The target was a eukaryotic glutaredoxin domain-containing protein, of a family known for thiol-disulfide exchange. Its binding site comprised two helical patches and the strands and loops between them. The binder was a nanobody that approached through CDR3, its third hypervariable loop.

Target sequence: MGITASRSSGPRATMALSKAQAIVDANPVAIFSKTYCPYCTRVKKLFSQLGAKAKVVELDTEEDGDEIQNALAQMTGQRTVPNVFIGGKSIGGSDSTSALHSQGKLVPQLQAVKAL

Starting nanobody: EVQLQASGGGLVQAGGSLRLSCAASGRTSSIYTMAWFRQAPGKEREFVTAINWRGGSTSYTDSVKGRFTISRDNAKNTVYLEMNSLKPEDTAVYYCATRGVRSGVLPDSDVFYDYWGQGTQVTVSS

In silico complex, binder last:
């Protein structure tokens, strides 16, 4: 019996990378999050308070959430959530997003990608 | 790395036309967005237009809509800017730019563009 099983990490990892990239490509703002994460909640609240449109992906509720998180680490070097993209550009997590806001740079970048 | 070469600038009377070209070389398979920006003397660099390389969707700043047309020739790795009904206010150095990320979003701020060409001067006399 010579069944060569396709490694589930190979095809699933490739699909998750393609899926993560497609989400980032299609959305002016993408926030990869977990529903129970306090830092994720702060970032989502900040964007909501600004009135900014954001695509939020709750990785803990996604069937392939672990594979997507691994893909994000591969794309950005960041394994943690929140993982925030503006105009397809990784801006980091909660601390980085807050820093851009306090510097007066967050709102102009959101406007530039029509998320405001 | 991507290298961009802008050309086609010149002196033209108001109401006239010009065609700018931006030829890309190097890692051209990574091009997803091409944009034109311009900078008039004493002013900040401003967005003019952008094109999505794959789908061909476009974005224009309001002051050029209906007068300027961006297009692409993927075989030549070149974008064009057809400028019609030129006004003295269009006088500027025109820069082409591309992004270092795979995204179809067409941002209108220069902070999103990683590779820049040399500018080409457009002068519109009244």
């Amino acid at each position: 019996m010579g069944i060569t099983a396709s490694r589930s990490s190979g095809p699933r990892a490739t699909m998750a990378l393609s899926k993560a990239q497609a989400i980032v490509d299609a959305n002016p703002v993408a926030i990869f999050s977990k529903t129970y994460c306090p830092y994720c909640t702060r970032v989502k609240k900040l964007f909501s308070q600004l009135g900014a449109k954001a695509k939020v992906v709750e990785l803990d509720t996604e069937e392939d959430g672990d594979e997507i998180q691994n893909a994000l680490a591969q794309m950005t070097g960041q394994r943690t959530v929140p993982n925030v993209f503006i105009g397809g550009k990784s801006i980091g997590g909660s601390d980085s997003t807050s820093a851009l806001h306090s510097q007066g740079k967050l709102v102009p970048q959101l406007q530039a990608v029509k998320a405001l | 790395e991507v290298q961009l070469q802008a050309s086609g600038g010149g002196l033209v009377q108001a109401g006239g036309s010009l065609r700018l070209s931006c030829a890309a070389s190097g890692r051209t398979s990574s091009i997803y967005t091409m944009a034109w920006f311009r900078q008039a003397p004493g002013k900040e660099r401003e967005f003019v237009t952008a094109i999505n390389w794959r789908g061909g969707s476009t974005s224009y700043t309001d002051s050029v809509k209906g007068r300027f047309t961006i297009s692409r020739d993927n075989a030549k790795n070149t974008v064009y800017l057809e400028m019609n009904s030129l006004k003295p206010e269009d006088t500027a150095v025109y820069y082409c730019a591309t992004r270092g990320v795979r995204s179809g979003v067409l941002p209108d701020s220069d902070v999103f563009y990683d590779y820049w060409g040399q500018g080409t001067q457009v002068t519109v006399s009244s």

Residues are numbered sequentially along each chain, not by an antibody scheme, and all substitutions lay in the binder's CDR3. Structures and binding outcomes alike were computed, not measured.

Round 1 substituted S to N at position 103 and G to S at position 104. The variant looked like a better binder than the starting design in prediction. Both old residues had only grazed the target. N103 now hydrogen-bonded to the backbone of target V24, D25 and N27 and packed against G87 and G88, while S104 bonded to the backbone of target D25 and A26. Binder R102 also gained a salt bridge to target D25. Polar groups probably suited this exposed backbone at a helix end, though neither substitution could be credited alone. Both were carried forward.

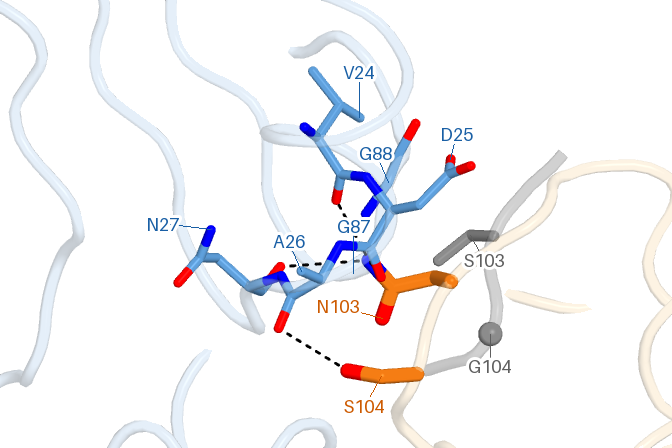
S to N at position 103 and G to S at position 104 near target V24 to N27, G87 and G88, with old side chains gray, new ones orange and target residues blue. Only one of the repeated predictions is pictured each time, with dashes for its possible hydrogen bonds; the text goes by what most predictions agree on, which may be fewer bonds.

Round 2 substituted S to A at position 109. The predicted verdict was a greatly impaired binder, with no reliable placement on the target. Serine had only brushed target A112, so contacts did not explain the loss; its hydroxyl may have helped shape the loop.

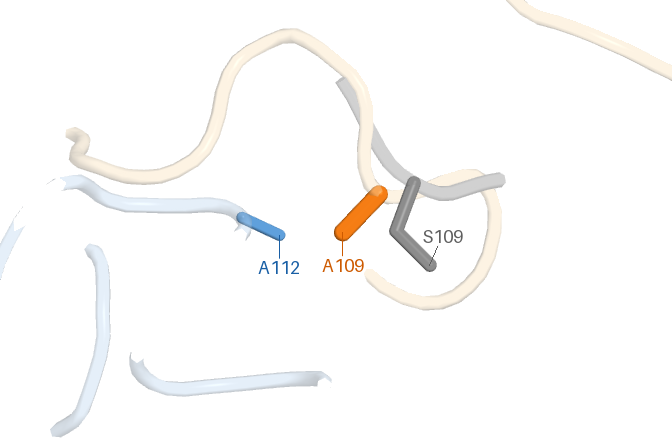
S to A at position 109 beside target A112, overlaid on the earlier pose.

Round 3 substituted S to L at position 109 and F to W at position 112. The modelled grip loosened greatly, leaving no dependable pose. Binder F112 had nestled among target I86, K89, Q109, A112 and V113. Tryptophan may have been too large there, but losing S109 had already been enough to cause such a drop.

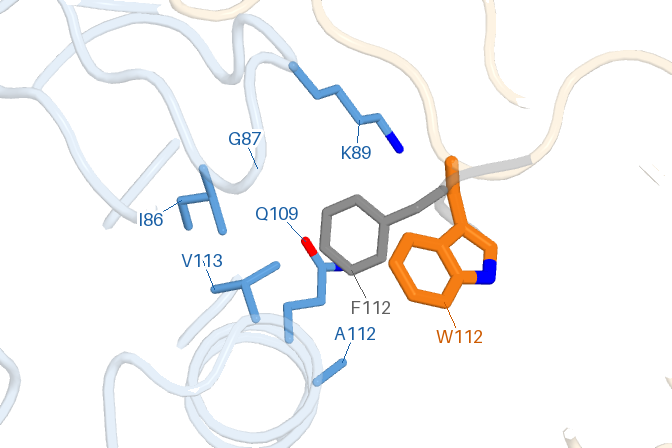
F to W at position 112 among target I86, K89, Q109, A112 and V113, overlaid on the earlier pose.

Round 4 paired R to Q at position 102 with F to W at position 112. The prediction suggested a far worse binder than the best design so far, without a settled position. Neutral glutamine could not reproduce the salt bridge to target D25. Tryptophan again came under suspicion, but it was never tested alone.

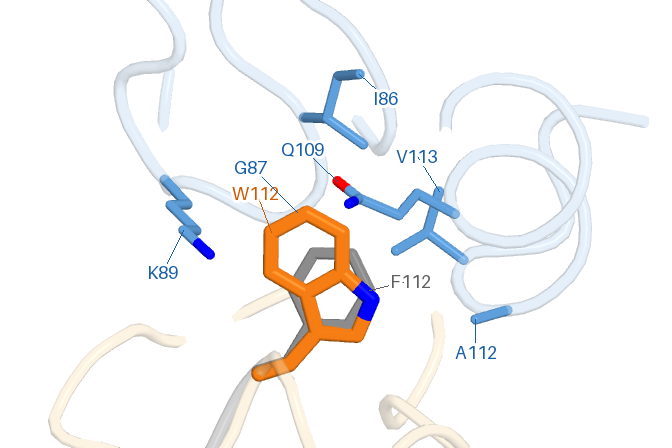
F to W at position 112 with target I86, G87, K89 and V113, overlaid on the earlier pose.

Round 5 substituted R to G at position 99 and V to I at position 105. The computed result was severe impairment and an uncertain pose. Glycine removed the side chain that had bonded to the backbone of target G87, while isoleucine added bulk where valine had rested on target P28 and V113. Either could have been responsible.

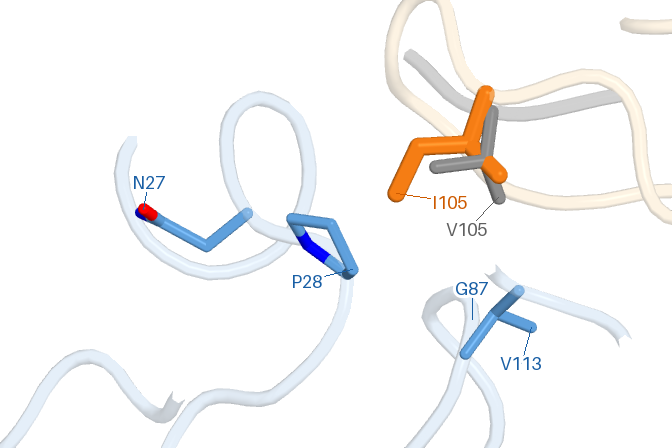
V to I at position 105 near target P28, G87 and V113, overlaid on the earlier pose.

Round 6 substituted F to Y at position 112. The predicted hold weakened. Tyrosine kept most of the packing, but exchanged packing on target Q109 for a hydrogen bond to its backbone. That bond perhaps failed to repay the cost of placing a hydroxyl in largely nonpolar surroundings.

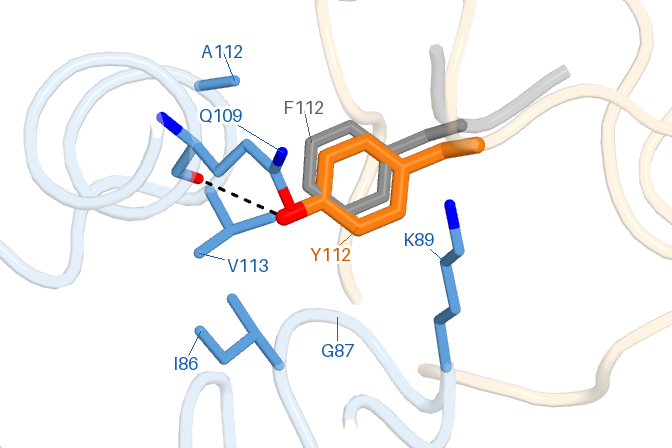
F to Y at position 112 among target I86, K89, Q109, A112 and V113.

Round 7 substituted D to G at position 108. The model indicated a much poorer binder and offered no trustworthy pose. Aspartate had made a backbone-to-backbone hydrogen bond with target A112 and a salt bridge with target K114. Glycine removed the charge and may also have made the loop too flexible.

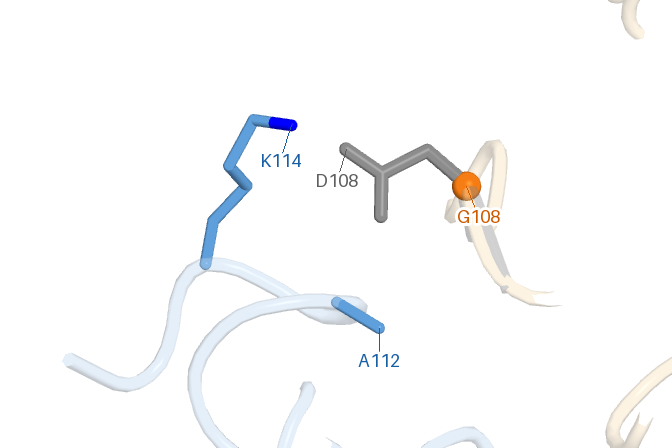
D to G at position 108 beside target A112 and K114, overlaid on the earlier pose.

Round 8 substituted N to Y at position 103 and V to P at position 105. Binding was predicted to be heavily impaired, and the complex could not be placed with confidence. A bulky ring was unlikely to reproduce asparagine's bonds to the target backbone, and proline could have bent the loop away from target P28 and V113. Their effects were not separable.

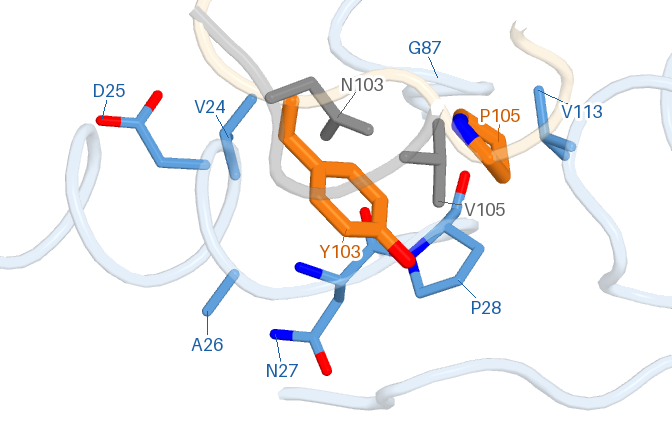
N to Y at position 103 and V to P at position 105 near target V24 to P28 and V113, overlaid on the earlier pose.

Round 9 substituted R to K at position 99 and V to A at position 111. The expected grip slackened. Lysine kept the charge but lost the hydrogen bond to target G87, perhaps lacking arginine's reach. Alanine retained a bond from its backbone to target K89 but no longer packed on target Q109. Both losses may have contributed.

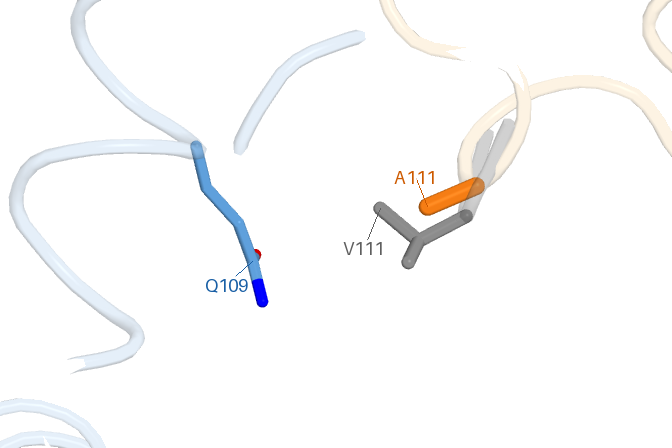
V to A at position 111 beside target Q109.

Round 10 substituted L to I at position 106. In prediction, this looked like a better binder than the best design so far. Both residues merely skimmed target A112, and elsewhere the R102 salt bridge to target D25 and the packing of N103 on target G88 disappeared. Contacts thus did not explain the gain, although isoleucine's branching near the backbone may have steadied the loop. The substitution was carried forward.

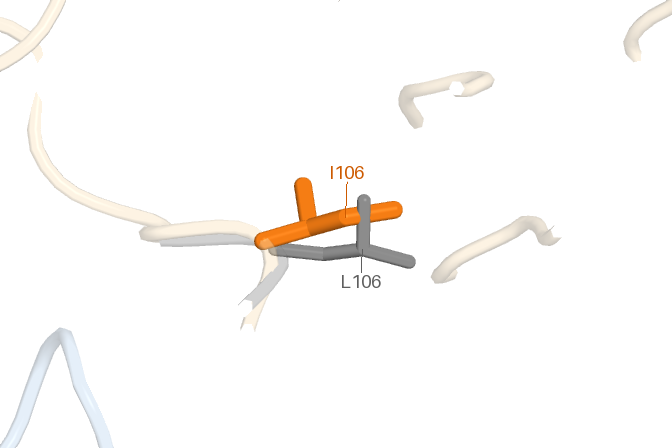
L to I at position 106, with no target residue close enough to draw.

Round 11 substituted D to L at position 108 and V to S at position 111. The modelled verdict was a much weaker binder, in a different pose. The old contacts with target A112, K114, K89 and Q109 gave way to leucine packing on target Q111 and serine bonding to target K53. Exchanging polar and nonpolar character at both positions probably mismatched the original site.

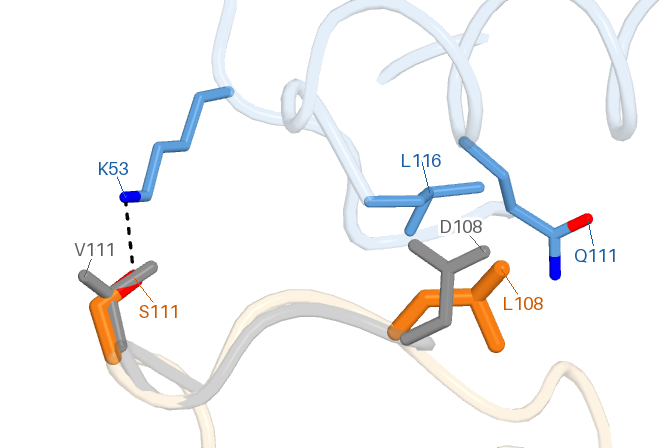
D to L at position 108 and V to S at position 111 with target K53, Q111 and L116, the old binder overlaid on the new pose.

Round 12 substituted V to A at position 101. The computed hold loosened. Alanine still packed on target G88, and N103 gained packing on target D25, but S104 lost target A26 and P107 lost target V113. These distant changes suggested that valine helped position the whole loop.

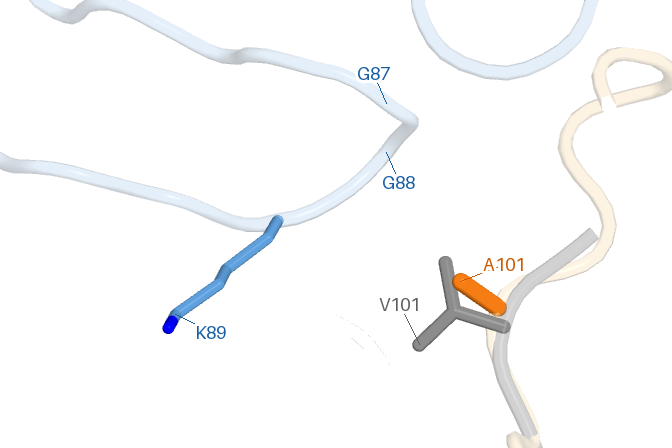
V to A at position 101 near target G87, G88 and K89.

Round 13 substituted N to S at position 103 and D to S at position 108. The variant was predicted to bind less well. The shorter S103 lost asparagine's hydrogen bonds, and neighboring S104 lost target A26 while gaining a bond to target D25. S108 kept the backbone bond to target A112 but could not form the salt bridge. Either substitution could have accounted for the decline.

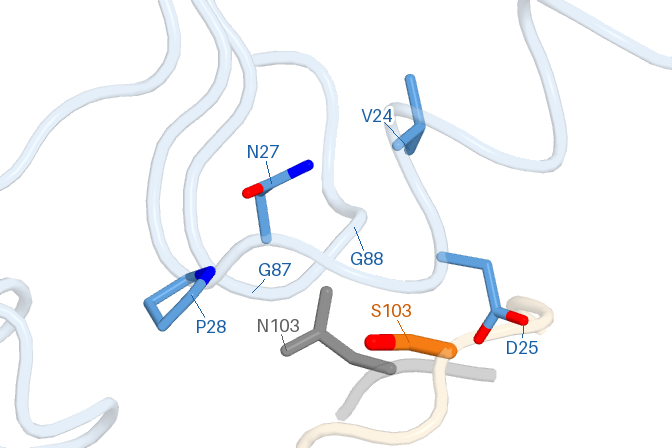
N to S at position 103 near target V24, D25, N27 and G87.

Round 14 substituted V to G at position 101 and D to N at position 108. Predicted binding was greatly impaired. Glycine made no lasting target contact, and P107 again left target V113. Asparagine bonded to and packed on target A112 but lacked the charge to pair with target K114. Both changes plausibly mattered.

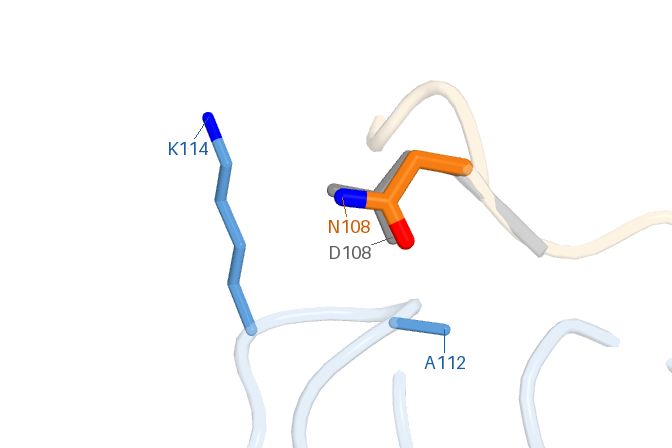
D to N at position 108 beside target A112 and K114.

Round 15 substituted V to P at position 101 and S to R at position 104. The modelled grip stayed about the same, and the pair was not adopted. Proline preserved the packing on target G88. Arginine kept the bonds to target D25 and A26 and added packing on target P28, suggesting that position 104 had room for a longer side chain.

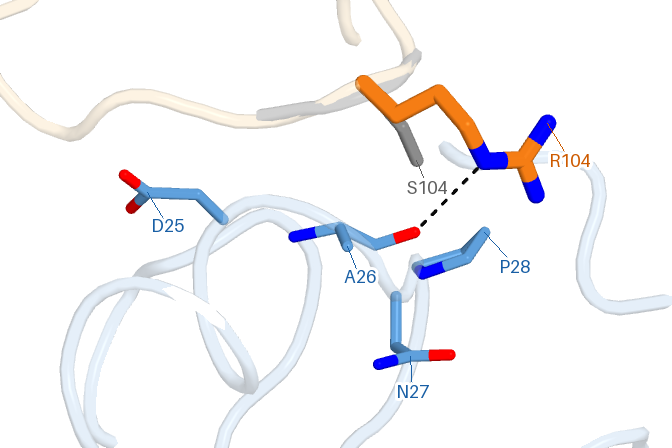
S to R at position 104 near target D25, A26, N27 and P28.

Round 16 substituted V to Y at position 105. The prediction pointed to a far worse binder, with no convincing pose. The space against target P28 and V113 probably suited a compact nonpolar side chain better than a large aromatic one.

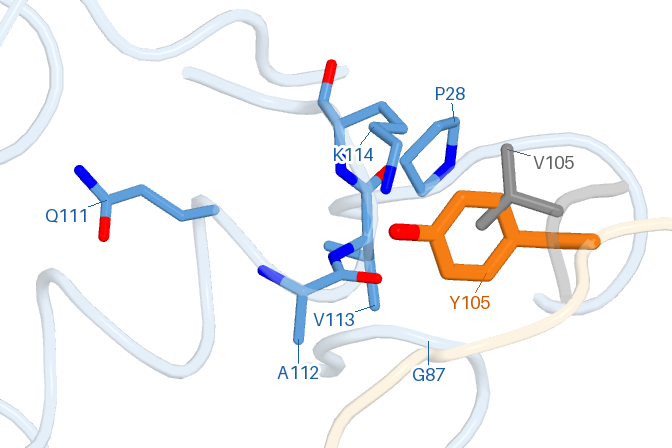
V to Y at position 105 near target P28, G87 and V113, overlaid on the earlier pose.

The best design overall came from round 10 and carried N103, S104 and I106. It was predicted to bind far better than the start, with moderate confidence in its interface.

Final nanobody: EVQLQASGGGLVQAGGSLRLSCAASGRTSSIYTMAWFRQAPGKEREFVTAINWRGGSTSYTDSVKGRFTISRDNAKNTVYLEMNSLKPEDTAVYYCATRGVRNSVIPDSDVFYDYWGQGTQVTVSS

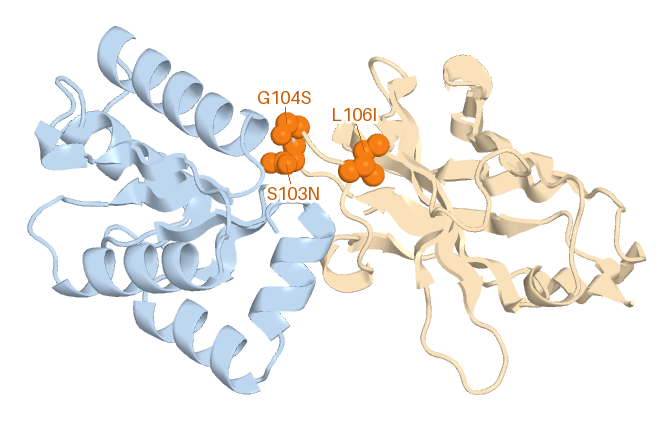
The final complex, with the target pale blue, the binder pale orange and side chains differing from the start as orange spheres.

The predictions favored a loop that joined hydrogen bonds to exposed target backbone with snug nonpolar packing. On the polar side, they favored binder N103 and S104 along target V24 to N27, R99 reaching target G87, and acidic D108 facing target K114. On the nonpolar side, they favored F112 in the hollow around target I86 and V113, V105 against target P28 and V113, V111 against target Q109, and valine, or possibly proline, at position 101 over target G88. S109 and I106 were preferred despite scant contact, perhaps for loop shape. The predictions argued against extra bulk at positions 105 and 112, smaller residues at position 101, loss of the charge at position 108, and loss of serine at position 109.